The target is a winged helix-turn-helix transcriptional regulator from an Acholeplasmataceae bacterium.

Target sequence: MIMNRVVERSVSILKALGDLTRFRIIKLLSETEYSVSDIARELNMTQSAISHQLKVLKDNELVKSERRGKEVFYSLYDDHVEVILEQICNHASHGKYE

Starting minibinder sequence: MSEEEALRIVRSALKEILTRAGSATIREVAEELARRPEFEGYEIFTLFRYIKKVAREAGVETDKSSPPRLLASGDMRFNY

Backbone model:
């Protein structure tokens, strides 16, 4: 029912974030928007590989896209995603100090 | 420190950096902030969020570089 759908969606979001390449993409997009070609250059990967990863993130509403001429630009979906990333990273680093 | 206090420091720092350098990427600003004692223990994602918020509120423009650079301009408005 409603609780089951939220749990399933939450797991899907966690699986999308639980990949090193996708996390590197999201970390880059937390700085500013980037085109697919710029993301590929920054991560030293092909545009095709980056596009596949971006589709997973977009399907989970972690990123959004905007077409500008012949290029597509990506950014974080909203402020909720920014906060989620902050909390994950804060938790991961605080273990060393606690 | 409170978010309000952090944003005050970020406003002052962003104005200083852009005035001095003419332009800077968000990452360059964040790296300078991260060296300050006030931001010890802050994650870079938090600094990015603060910089983006301050730049938007102040009307800071960007160029078309990759990544974009925040530009000094006479229209910048830094308020507390």
């Amino acid at each position: 029912m409603i609780m089951n759908r939220v749990v399933e969606r939450s797991v899907s979001i966690l699986k999308a974030l639980g990949d090193l390449t996708r996390f590197r993409i999201i970390k880059l997009l937390s700085e500013t928007e980037y085109s697919v070609s710029d993301i590929a250059r920054e991560l030293n990967m092909t545009q095709s590989a980056i596009s596949h990863q971006l589709k997973v993130l977009k399907d989970n509403e972690l990123v959004k896209s905007e077409r500008r001429g012949k290029e597509v630009f990506y950014s974080l979906y909203d402020d909720h995603v920014e906060v989620i990333l902050e909390q994950i990273c804060n938790h991961a680093s605080h273990g060393k100090y606690e | 420190m409170s978010e309000e206090e952090a944003l005050r420091i970020v406003r002052s720092a962003l104005k200083e950096i852009l005035t001095r350098a003419g332009s800077a990427t968000i990452r360059e600003v964040a790296e300078e902030l991260a060296r300050r004692p006030e931001f010890e223990g802050y994650e870079i994602f938090t600094l990015f969020r603060y910089i983006k918020k301050v730049a938007r509120e102040a009307g800071v423009e960007t160029d078309k570089s990759s990544p974009p650079r925040l530009l000094a301009s006479g229209d910048m408005r830094f308020n507390y």

All structures and binding effects here are computed predictions that only experiments could confirm.

## Round 1: E43H

The binder substitution E43H is predicted to be tolerated, with no real change, so the starting design remains the running best. The loop glutamate rests against target N90 and hydrogen-bonds to target S93, whereas histidine touches target C89 instead. The two sets of contacts appear to be of similar value.

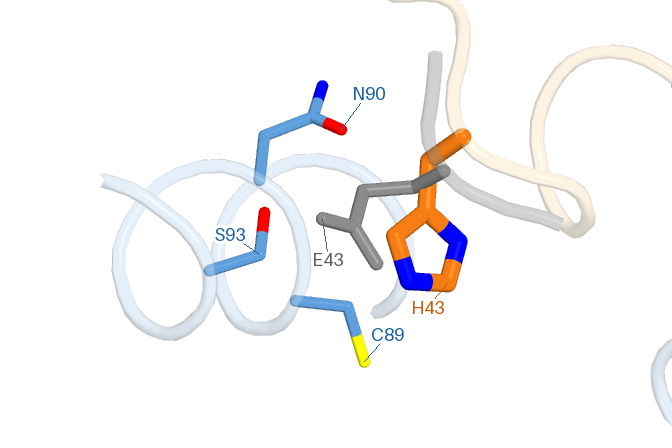
E43H near target C89, N90 and S93, with the old side chain gray, the new one orange and target residues blue. Throughout, dashed lines are the polar contacts of just the one model drawn; the description keeps to bonds found in a majority of the models.

## Round 2: R27Q

R27Q is predicted to diminish binding and is dropped. The arginine, on the binder's second helix, lies against target E31 and forms a salt bridge with it. Glutamine is polar but neutral, so the missing charge is a likely cause, although the variant cannot be placed reliably on the target.

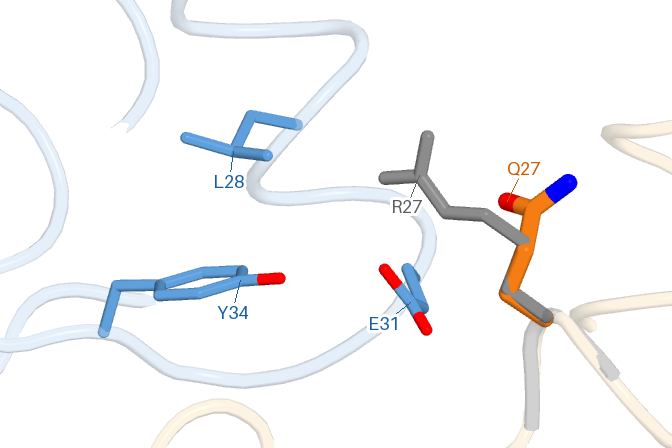
R27Q beside target L28, E31 and Y34.

## Round 3: P67W

With P67W, computed binding goes down, and proline stays. This binder loop residue sits against Y34 in a target loop. Tryptophan's placement is uncertain, but it may be too bulky here, or the loop may need proline's rigid backbone.

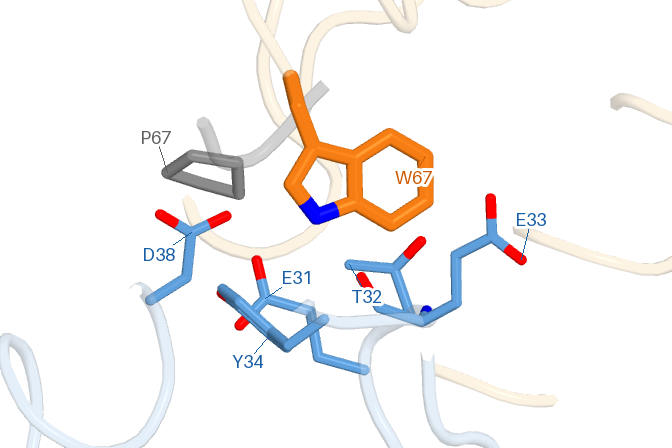
P67W overlaid on the earlier design's pose, near target T32, E33 and Y34.

## Round 4: F45M/R49V/K52M

F45M/R49V/K52M is far inferior by the score and is discarded. All three positions lie on the binder's third helix. F45 nestles among target K27, S30, L85, E86 and C89, while R49 forms a salt bridge with target E86. K52 pairs with target E82 and hydrogen-bonds to the backbone of target S30.

The variant has no dependable modelled arrangement. It gives up an aromatic ring and two positive charges at once, so the blame cannot be divided.

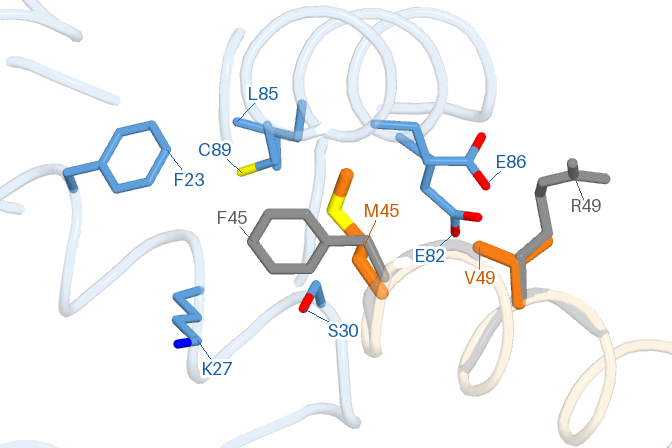
F45M and R49V overlaid on the earlier pose, with target K27, S30, E82, L85, E86 and C89.

## Round 5: S66R

S66R is predicted to boost binding and joins the running best. Serine in this binder loop hydrogen-bonds to target D38. Arginine forms salt bridges with both D38, on a target helix, and E71, on a target strand. Its length and positive charge seem well suited to this acidic patch.

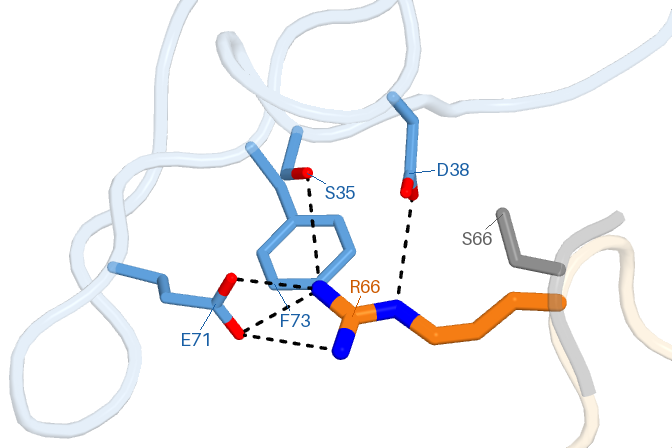
S66R with target S35, D38, E71 and F73.

## Round 6: R66Q

Computed binding goes down with R66Q, so arginine is retained. Glutamine touches target Y34 and D38 and hydrogen-bonds to the backbone of target E33. However, both salt bridges disappear, as does the contact between binder P67 and target Y34. The new contacts apparently do not repay these losses.

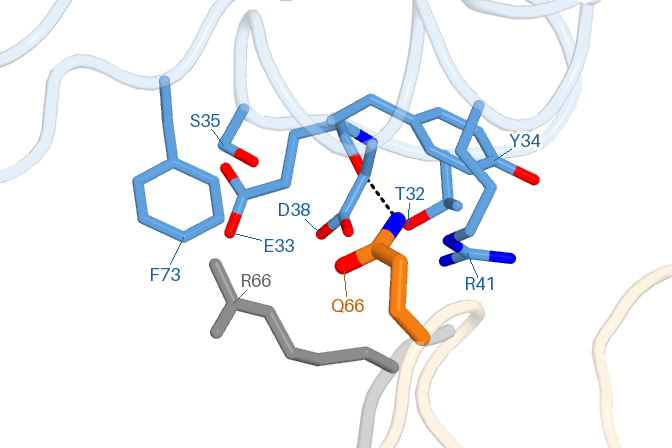
R66Q among target E33, Y34 and D38.

## Round 7: E43S

E43S is superior by the score and is carried forward. In the running best, the glutamate lies against target C89 and S93 and hydrogen-bonds to the latter, while serine only grazes target E86, C89 and N90. These contacts do not explain the gain. Removing a negative charge near E86 is unlikely to be the whole answer, since histidine also removed it without benefit.

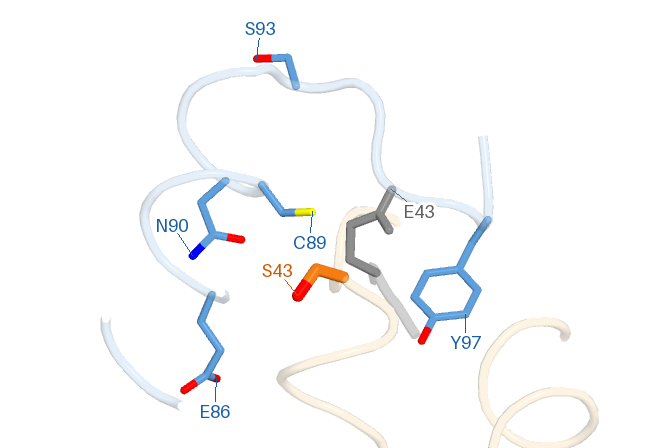
E43S near target E86, C89, N90 and S93.

## Round 8: I44Q/F48R/K52Y

I44Q/F48R/K52Y is predicted to be severely damaging and is rejected. On the binder's third helix, I44 brushes target K27, F48 covers target S30 and E31, and K52 links to target S30 and E82. The new side chains cannot be located with confidence. Tyrosine cannot reproduce lysine's salt bridge, but any of the three substitutions could contribute.

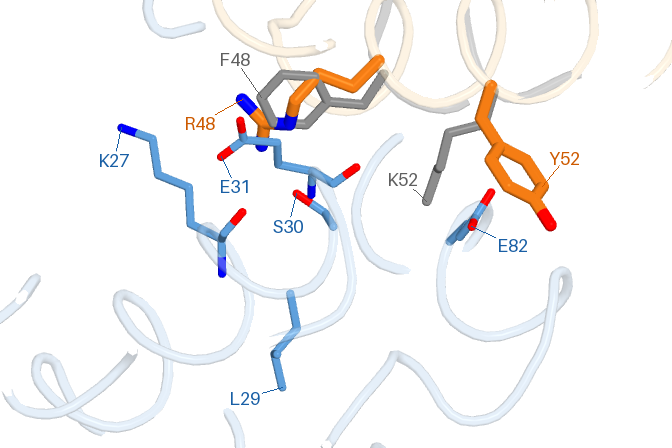
K52Y and F48R overlaid on the earlier pose, with target K27, S30, E31 and E82.

## Round 9: A34Q/T46H/L47I

A34Q/T46H/L47I is inferior by the score, leaving the running best unchanged. Binder H46 touches and hydrogen-bonds to target E86, as threonine does. Binder Q34 gains only a glancing contact with target E98, and neither residue at binder position 47 steadily meets the target. The contacts offer no clear reason for the decline.

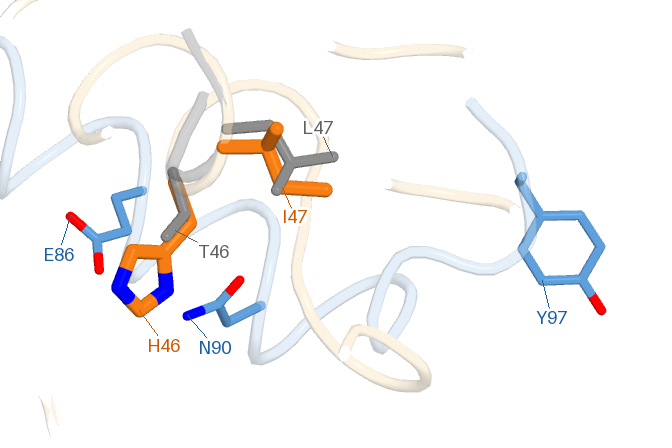
T46H and L47I with target E86, N90 and Y97.

## Round 10: I26H/F48N/R66H

Computed binding goes up with I26H/F48N/R66H, and all three enter the running best. On the binder's second helix, H26 keeps isoleucine's contact with target E31 and adds target T32. Binder N48 lies against target S30 and E31, as phenylalanine does, and its amide adds a hydrogen bond to S30.

Binder H66 stays against target D38 but trades the salt bridges to D38 and E71 for a hydrogen bond to D38. A backbone hydrogen bond between binder R27 and target E31 is also lost. This round alone cannot show which substitutions help.

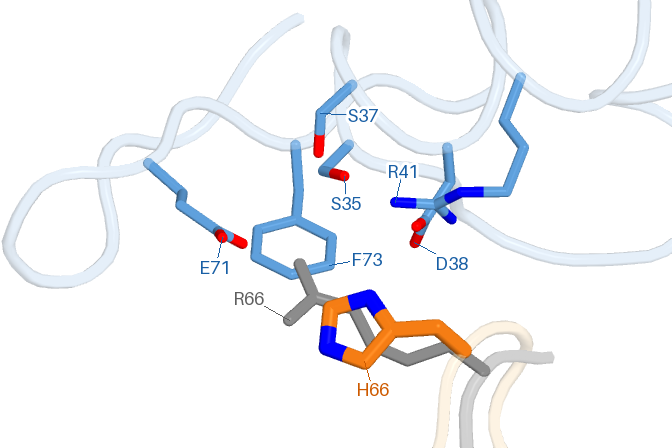
R66H with target S35, D38, R41 and E71.

## Round 11: H66D

H66D is predicted to diminish binding, so histidine stays. Aspartate still touches target D38 and gains a salt bridge with target R41, but it replaces the hydrogen bond to D38 with two negative charges close together. That repulsion probably outweighs the new pairing.

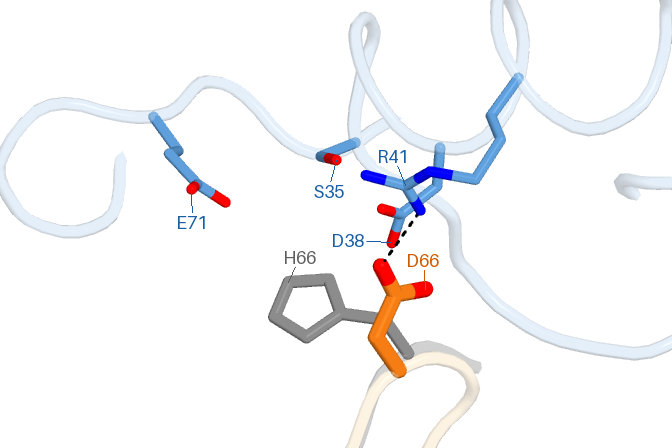
H66D beside target D38, R41 and E71.

## Round 12: R27L/S43T/K52E

With R27L/S43T/K52E, computed binding goes down sharply, and none is kept. In the running best, binder R27 forms salt bridges with target E31 and E42, binder S43 touches target C89, and binder K52 engages target S30 and E82. The variant's placement is unresolved. Removing one positive charge and reversing another, both facing glutamates, is a plausible cause, though the effects are not separated.

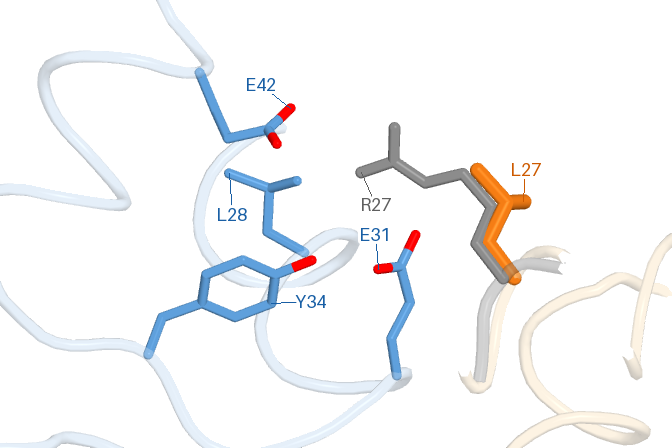
R27L overlaid on the earlier pose, with target L28, E31, Y34 and E42.

## Round 13: R27D

R27D is far inferior by the score and is set aside. No trustworthy arrangement emerges for the aspartate. It is shorter than arginine and opposite in charge, so it would be expected to lose the salt bridges to target E31 and E42 and perhaps repel both residues.

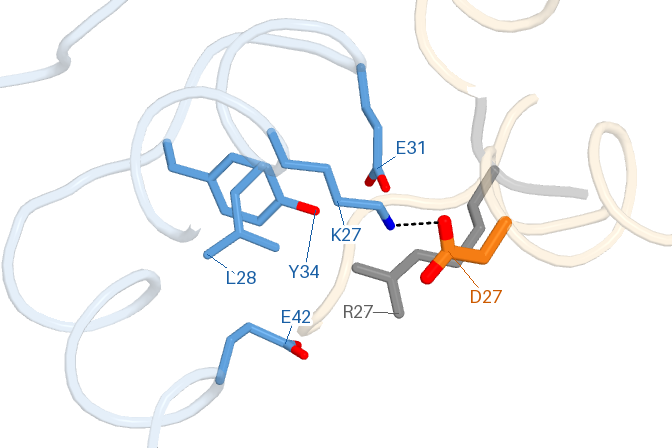
R27D near target K27, E31, Y34 and E42.

## Round 14: N48F/H66D/D75N

N48F/H66D/D75N is predicted to be highly damaging, and the running best stands. Binder F48 still contacts target S30 and E31 but lacks asparagine's hydrogen bond, and binder D66 again brings its charge close to target D38. Binder position 75 has no steady target contact before or after.

The loss exceeds that of H66D alone, suggesting a cost from the other substitutions. The missing bond to S30 is the visible candidate, but an indirect effect of D75N cannot be excluded.

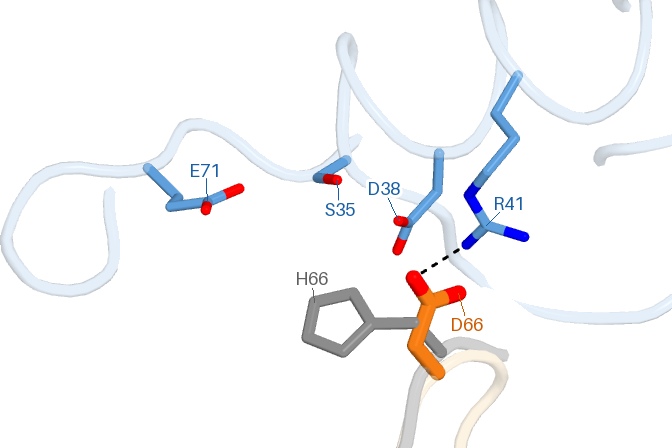
H66D with target S35, D38, R41 and E71.

## Round 15: R27M

R27M is predicted to diminish binding greatly and is not adopted. Methionine is long and flexible like arginine, but it cannot form salt bridges with target E31 and E42, and its position is uncertain. Together with the glutamine and aspartate results, this suggests that the site needs positive charge and that length alone is not enough.

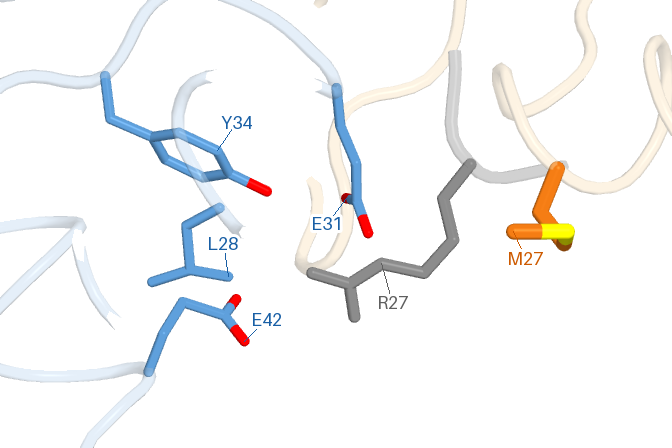
R27M beside target L28, E31, Y34 and E42.

## Round 16: F45R

Computed binding goes down steeply with F45R, so phenylalanine remains. Its ring fits between two helical stretches of the target, touching F23, K27 and S30 on one and L85, E86 and C89 on the other. Arginine finds no reliable placement. The ring's surroundings include several nonpolar side chains, where burying a charge is probably costly.

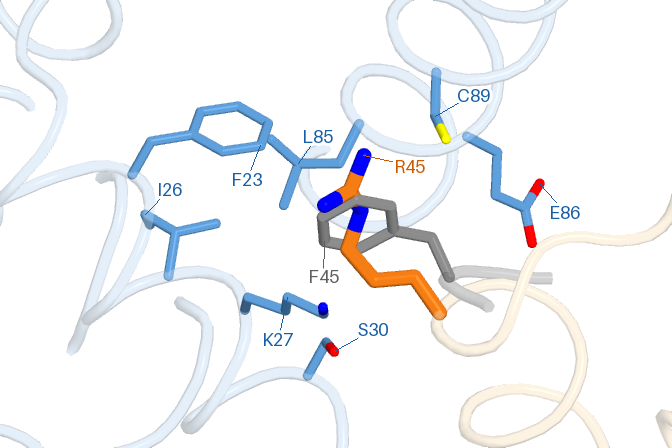
F45R overlaid on the earlier pose, among target F23, K27, S30, L85, E86 and C89.

## Round 17: H26I

The reversion H26I is inferior by the score, and histidine is kept. Isoleucine maintains the contact with target E31 but loses target T32, and elsewhere binder S43 loses its contact with target C89. This isolates one substitution from round 10 and supports a contribution from H26, perhaps because its polar ring better suits the polar E31 and T32.

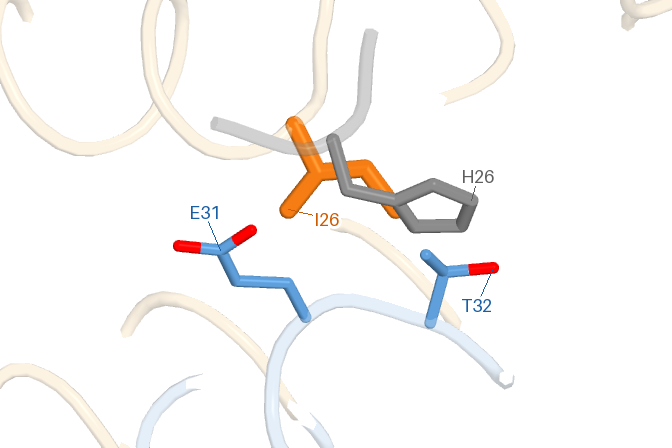
H26I with target E31 and T32.

## Round 18: G41H/S43Y/F45E

G41H/S43Y/F45E is predicted to be strongly damaging and is discarded. Binder position 41 makes no steady target contact either way. Binder Y43 exchanges serine's contact with target C89 for target N90 and S93, hydrogen-bonding to N90. Binder E45 forms a salt bridge with target K27 and still touches L85 and C89, but loses the ring's contacts with F23, S30 and E86. Given round 16, F45E is the likeliest cause, though it is not tested alone.

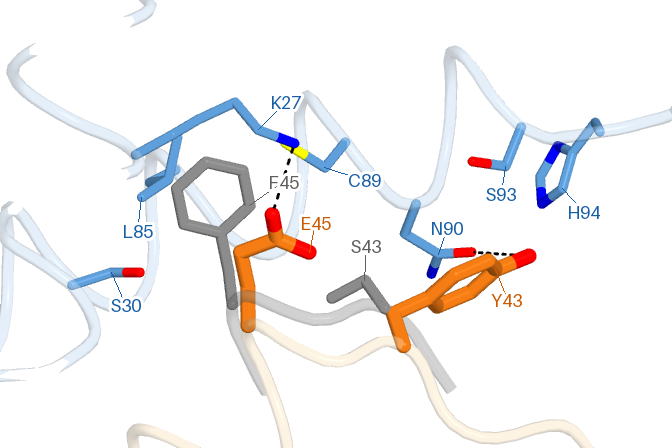
F45E and S43Y with target K27, L85, C89, N90 and S93.

## What the target wants from a binder

The overall best is the design from round 10. It carries I26H/E43S/F48N/S66H relative to the start and is far superior to it by the score, with a confidently predicted interface.

Final sequence: MSEEEALRIVRSALKEILTRAGSATHREVAEELARRPEFEGYSIFTLNRYIKKVAREAGVETDKSHPPRLLASGDMRFNY

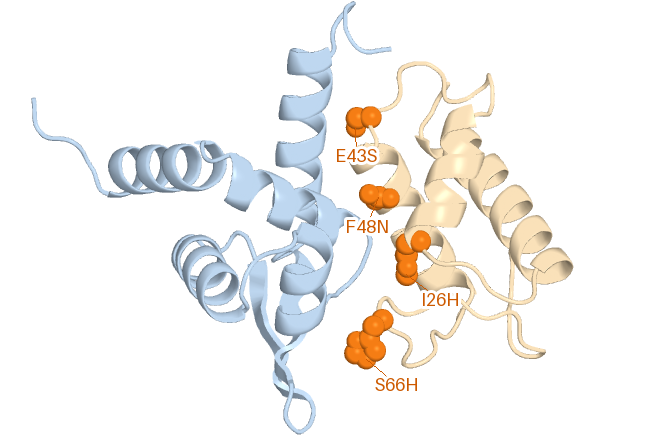
The whole final complex, with the target pale blue, the binder pale orange and side chains that differ from the start as orange spheres.

The predictions favor a nonpolar anchor supported by positive charges that meet the target's glutamates. The clearest cases are binder F45, whose ring sits against target F23, L85 and C89, and binder R27, which pairs with target E31 and E42. Binder R49 and K52 follow the same pattern with target E86 and E82, although they are only changed alongside other residues.

Around these, the predictions favor histidine at binder position 26 against target E31 and T32, a small serine at 43, and proline at 67 against target Y34. Asparagine at 48 offers target S30 a hydrogen bond, though its separate benefit is unproven. Position 66 appears to suit arginine or histidine as a partner for target D38, and the two are never compared in isolation.

The predictions argue against removing or reversing the charge at binder position 27, placing a charge at 45, putting aspartate at 66 or fitting tryptophan at 67. They also caution against judging a substitution by one new hydrogen bond or salt bridge without weighing the contacts it gives up and the charges around it.